# Fitting an antibody around an arginine on an acyl carrier protein

An arginine sits in a helix near the C-terminus of this Streptomyces acyl carrier protein, flanked by alanines, a threonine and leucines. The starting antibody Fv met it with both chains, while its heavy-chain loops also reached the target's N-terminus and a nearby tyrosine.

Target sequence: MIVGLIQDRIPGISAERPLSGETDLWDSGMDSLSSVSVIVAVEEEYDVEFPDELLTREVFSSAAAIAAAVRTLL

Starting antibody: VH: EVQLQQSGPELVKPGASVKISCKASGYTSTNYIMHWVKQSHGKSLEWVGYTMSDDGITGYNQKFKSKATLTLDNSSRTAYMELRSLTSEDSAVYYCVRIDYTRRGLKNTYWGQGTTLTVSS VL: DIKMTQSPSSMYASLGERVTITCKASQGILGFLSWFQQKPGKSPKTLIYRASNLQDGVPSRFSGSGSGQDYSLTISSLEYEDMGIYYCLQSLGIPDTFGAGTKLELK

Residues are numbered sequentially along each chain, without an antibody numbering scheme. All structures and binding outcomes here were predicted by computer, not measured. Each variant added swaps to the running best and was compared with it.

## The pocket around the arginine

The first variant was heavy-chain H35D, in CDR-H1, where the histidine had rested against target R71. Computed binding went up sharply, and this became the running best. The aspartate formed a salt bridge with R71, as light-chain D96 already did, so charge pairing probably drove the gain. Light-chain R50 also picked up hydrogen bonds to the target backbone at L73 and L74.

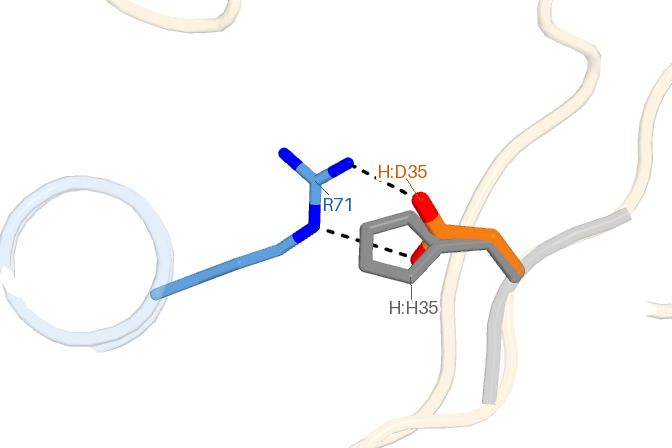
Heavy-chain H35D beside target R71, with the old side chain gray, the new one orange and the target blue. Here and below, any dashes link polar atoms that lie close in one sampled model; the text counts only contacts that most of the models share.

Light-chain F32R + L92V changed a phenylalanine lying against target T72 and L73 and a leucine grazing L54 and T72. The pair was predicted to be tolerated, with no real gain, and was not kept. Both new residues made backbone hydrogen bonds in this patch, perhaps offset by lost contacts from light-chain L30 and R50.

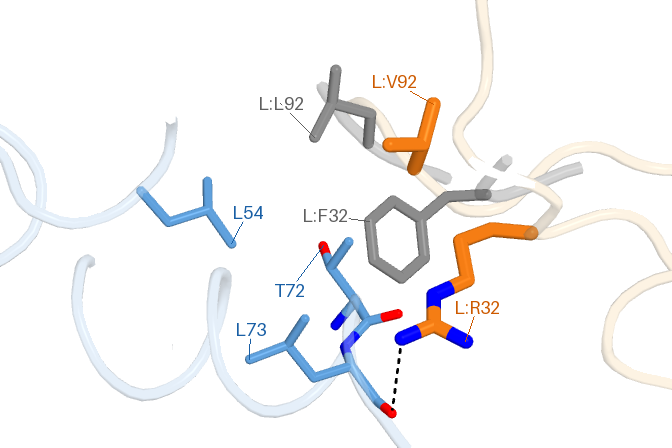
Light-chain F32R + L92V with target L54, T72 and L73.

## The two ends of the target chain

Heavy-chain D55I came with light-chain F32Y. The aspartate, in CDR-H2, had hydrogen-bonded to the backbone of target I2 and V3, while the phenylalanine covered T72 and L73. The variant was inferior by the score. Tyrosine preserved the packing, but isoleucine only leaned on target M1 and V3. Exposed backbone amides at the start of a helix suit a carboxylate, which may explain the loss.

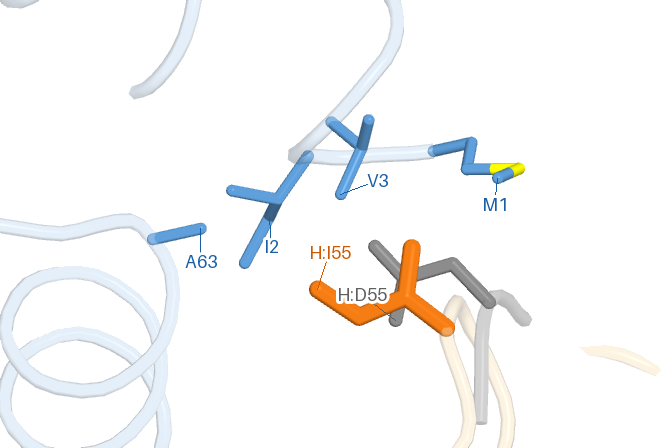
Heavy-chain D55I with target M1, I2, V3 and A63.

Heavy-chain Y101V + light-chain F32L replaced rings that touched target L74 and the T72–L73 stretch, respectively. Computed binding went down. The smaller side chains reached the same partners, possibly covering them less fully, and heavy-chain R103 lost its hydrogen bonds to the target backbone.

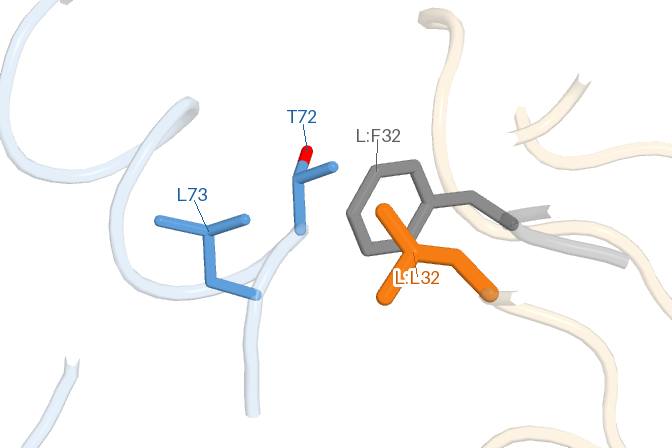
Light-chain F32L with target T72 and L73.

Heavy-chain I33M + I57L altered one isoleucine beside target R71 and another spanning I2, V3, A63, A64 and A67. This was predicted to be harmful. Methionine extended to target L74, but leucine gave up A64. Isoleucine's branching may fit that hydrophobic patch better, although neither swap was tested alone.

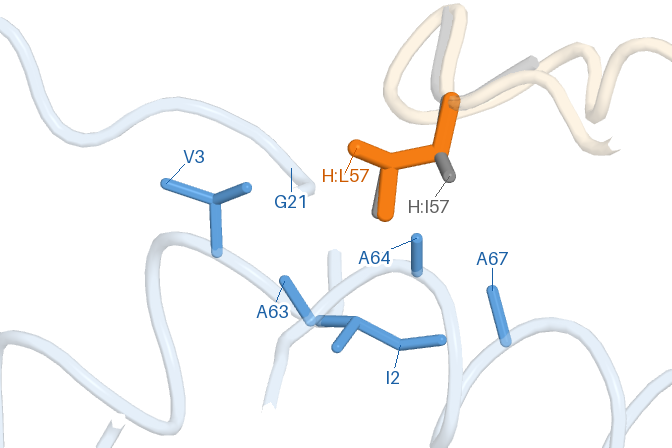
Heavy-chain I57L among target I2, V3, A63, A64 and A67.

## The helix face and its acidic rim

Heavy-chain R103E + light-chain D96H involved an arginine bonded to the backbone of target E44 and E45 and an aspartate paired with target R71. The combination was predicted to be severely damaging. The antibody could no longer be placed reliably, so its contacts were unknown. Removing a countercharge for R71 and bringing glutamate toward an acidic rim were both plausible causes.

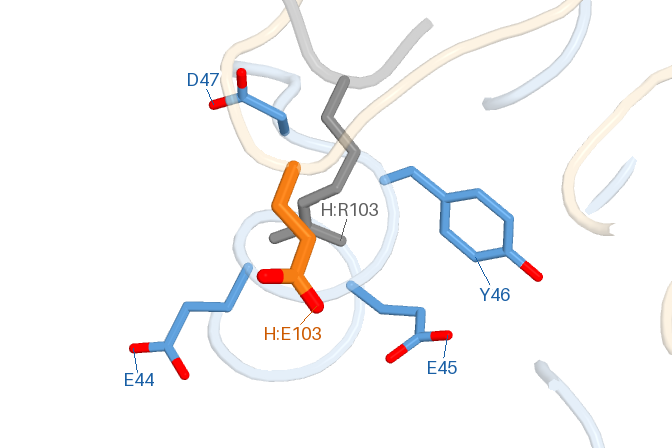
Heavy-chain R103E with target E44, E45, Y46 and D47.

In heavy-chain Y50L + D54A, the tyrosine had lain against target R71 and bonded to the A68 backbone, while the aspartate touched M1 and hydrogen-bonded to Y46. Computed binding fell steeply. No trustworthy complex emerged, perhaps because a broad ring and a polar anchor disappeared together.

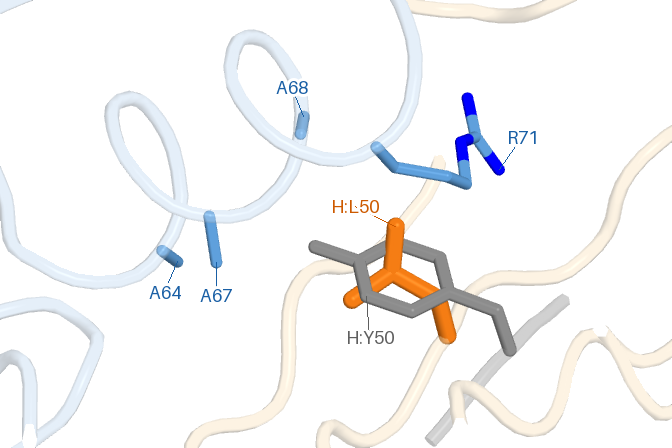
Heavy-chain Y50L with target A64, A67, A68 and R71.

Heavy-chain I33F + Y50F changed the isoleucine and tyrosine flanking target R71, removing the hydroxyl that bonded to A68. It was predicted to be advantageous and became the running best. Heavy-chain F33 now covered target V70, R71 and L74, and F50 lay across A67, A68 and R71. Nonpolar rings likely suited these hydrophobic residues and the arginine's carbon stem, though the credit could not be divided.

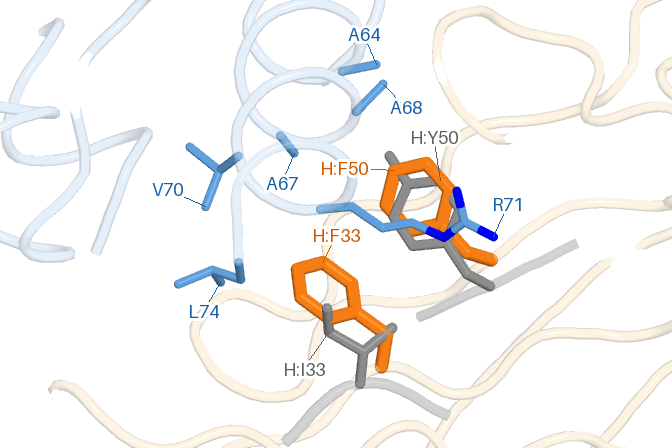
Heavy-chain I33F + Y50F with target A67, A68, V70, R71 and L74.

Heavy-chain R103Y + light-chain L30F replaced the arginine at the target's E44–E45 backbone and a leucine touching E53. The result was inferior by the score. Tyrosine settled against target Y46 without those hydrogen bonds, and phenylalanine still met E53. Extra aromatic surface may have been a poor trade for positive charge here.

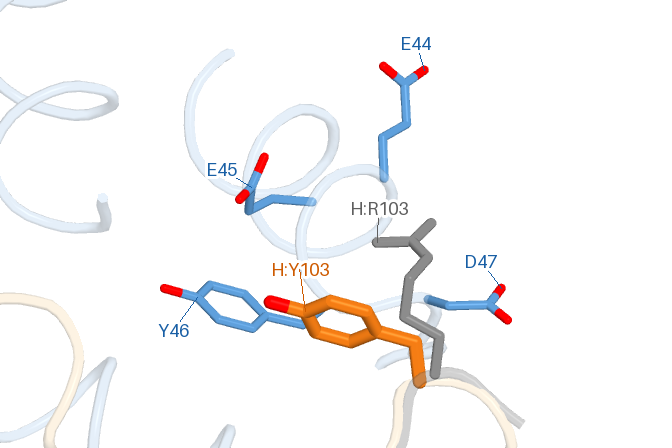
Heavy-chain R103Y with target E44, E45, Y46 and D47.

Next came heavy-chain Y101M + light-chain L30S, at residues contacting target L74 and E53, respectively. Computed binding went down. Methionine reached target Y46 and L74, and serine hydrogen-bonded to E53, but heavy-chain R103 lost its backbone bonds. That also happened with heavy-chain Y101V, suggesting that the tyrosine helped position CDR-H3.

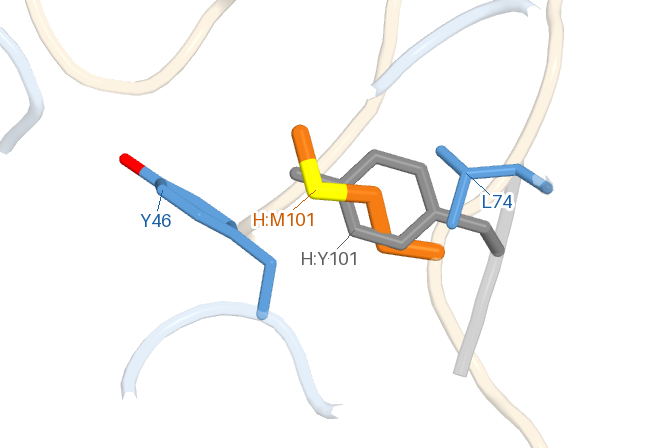
Heavy-chain Y101M with target Y46 and L74.

## CDR-H2 and the surrounding loops

Heavy-chain F50G + I99L changed the ring over target A67, A68 and R71, along with an isoleucine that just brushed R71. This was predicted to be very harmful. The binding position became uncertain, plausibly because glycine left a hollow at the center of the interface.

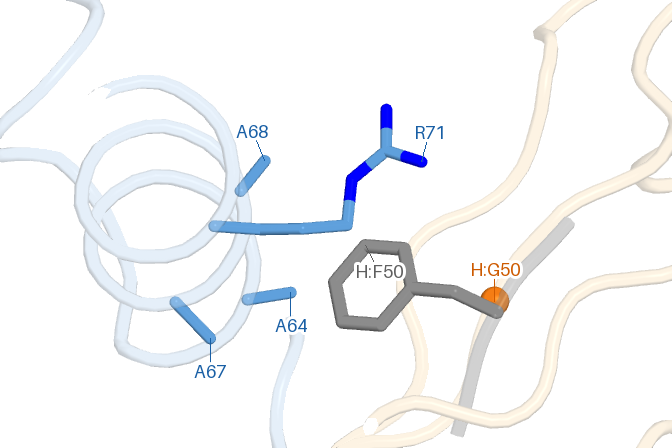
Heavy-chain F50G with target A64, A67, A68 and R71.

Heavy-chain F50M + D54F replaced the same ring and the aspartate bonded to target Y46. It was far inferior by the score and gave no dependable arrangement. Flexible methionine may have been a poor substitute for a flat ring, and phenylalanine could not supply the aspartate's hydrogen bond.

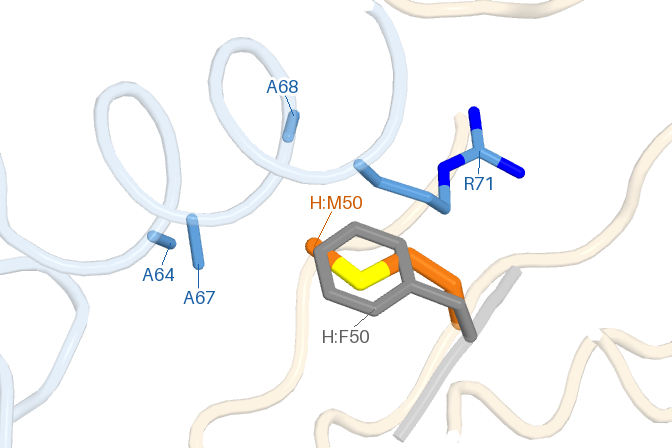
Heavy-chain F50M with target A64, A67, A68 and R71.

Heavy-chain F50Y + light-chain S91D restored the hydroxyl over the target's alanines and changed a serine whose backbone bonded to target T72. The pair was predicted to be damaging. Tyrosine kept the packing and added hydrogen bonds to the target backbone at A64 and A68, while the T72 bond survived. These contacts did not explain the decline.

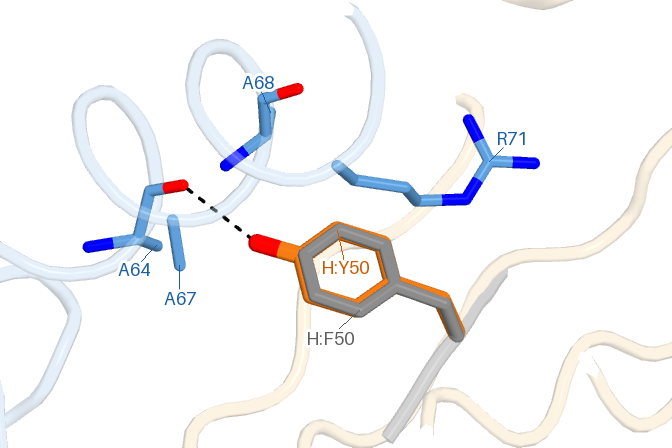
Heavy-chain F50Y with target A64, A67, A68 and R71.

Light-chain Q55L altered a CDR-L2 glutamine with no lasting target contact. It was predicted to be harmless but offered no advantage, so the running best stood. Leucine did not engage the target either, which probably explained the indifference.

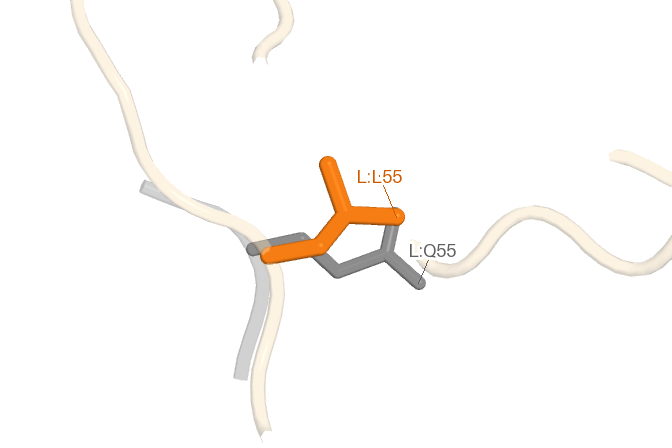
Light-chain Q55L, with no target residue near enough to draw.

Heavy-chain D54E + G59A lengthened the acid bonded to target Y46 and added a methyl group where glycine had made no consistent contact. Computed binding went up, and both swaps were carried forward. Glutamate kept the hydrogen bond and also pressed against Y46, despite approaching the like charge of target E45. Alanine skimmed target A64. The longer reach may have helped, but neither swap was isolated.

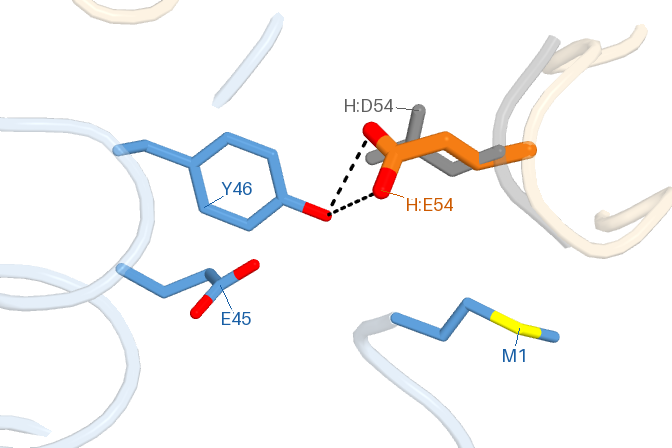
Heavy-chain D54E with target M1, E45 and Y46.

Heavy-chain G56N + R103K changed a glycine with no steady partner and the arginine that now held target E45 by a salt bridge and a backbone hydrogen bond. Computed binding was essentially unchanged, and the swaps were not kept. Asparagine stayed unengaged, while lysine only grazed target E45, Y46 and D47. Positive charge nearby may have mattered more than exact bonds.

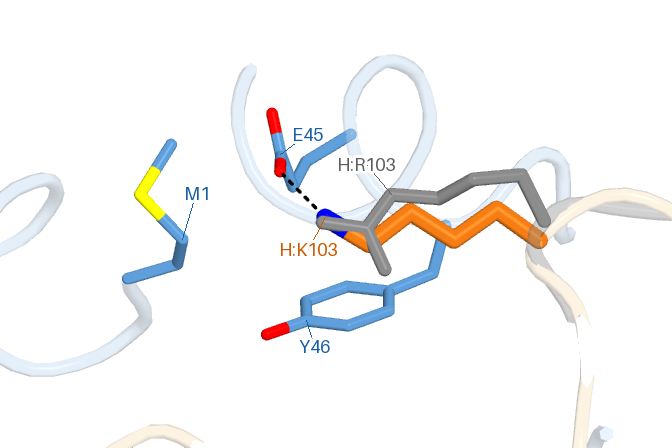
Heavy-chain R103K with target M1, E45 and Y46.

Heavy-chain F50Y + G105T altered the ring on target A67, A68 and R71 and a CDR-H3 glycine lightly touching L74. This was predicted to be highly damaging. Tyrosine bonded to the A68 backbone but left A67, and threonine found no stable partner. Burying a hydroxyl might have been costly in both F50Y variants, with threonine perhaps also straining the loop here.

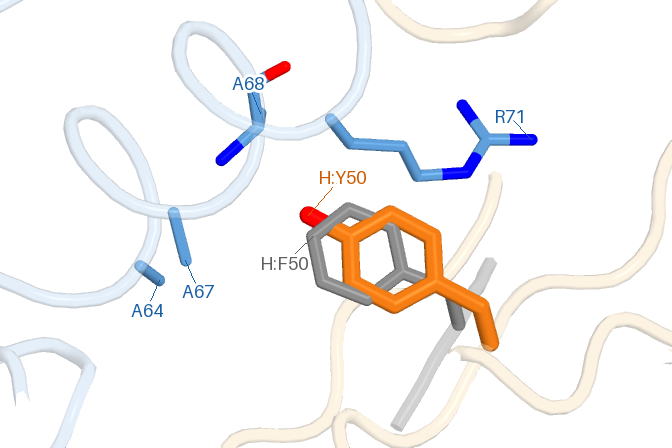
Heavy-chain F50Y with target A64, A67, A68 and R71.

Heavy-chain F50Q + D55L replaced that central ring and the aspartate holding the backbone of target I2 and V3. Computed binding dropped sharply, and no convincing bound structure was found. The swaps probably mismatched both sites, offering a polar amide to alanines and a hydrocarbon to backbone amides.

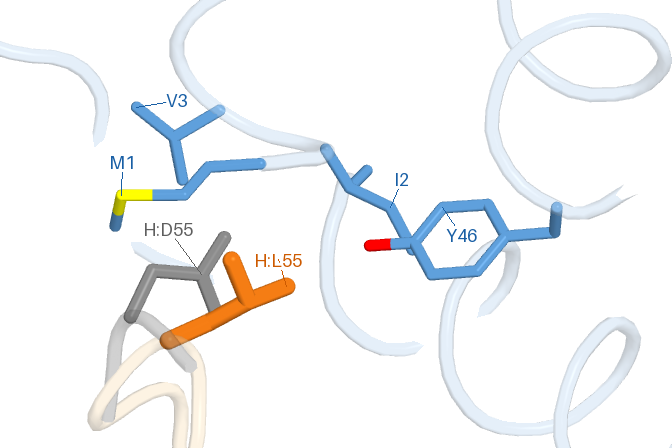
Heavy-chain D55L with target M1, I2, V3 and Y46.

## The interface as a whole

The best design overall carried heavy-chain I33F + H35D + Y50F + D54E + G59A, with the light chain unchanged. Its predicted affinity was far higher than that of the starting antibody, and its interface was modelled with confidence.

Final antibody: VH: EVQLQQSGPELVKPGASVKISCKASGYTSTNYFMDWVKQSHGKSLEWVGFTMSEDGITAYNQKFKSKATLTLDNSSRTAYMELRSLTSEDSAVYYCVRIDYTRRGLKNTYWGQGTTLTVSS VL: DIKMTQSPSSMYASLGERVTITCKASQGILGFLSWFQQKPGKSPKTLIYRASNLQDGVPSRFSGSGSGQDYSLTISSLEYEDMGIYYCLQSLGIPDTFGAGTKLELK

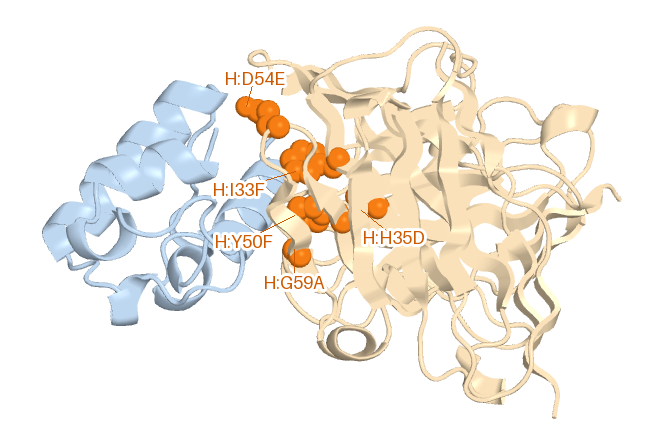
The final complex, with the target pale blue, the binder pale orange and the side chains that differ from the start as orange spheres.

The predictions favor surrounding target R71 with acids and rings: aspartates at heavy-chain 35 and light-chain 96 for its charge, and phenylalanines at heavy-chain 33 and 50 for its stem and the neighboring helix surface. Of the retained swaps, only heavy-chain H35D was tested alone, so the other preferences are less certain.

Around that core, they favor heavy-chain D55 for the target's N-terminal backbone, heavy-chain E54 for target Y46, and heavy-chain I57 for the hydrophobic patch between helices. Heavy-chain Y101 appears to suit target Y46 and L74, and a positive residue at heavy-chain 103 suits the acidic rim.

They argue against shrinking the rings, putting hydrophobic side chains in place of the CDR-H2 acids, or giving up the charges facing target R71 and E45. Heavy-chain 50 deserves particular care: every variant without a ring there, each also carrying another swap, had much lower predicted affinity.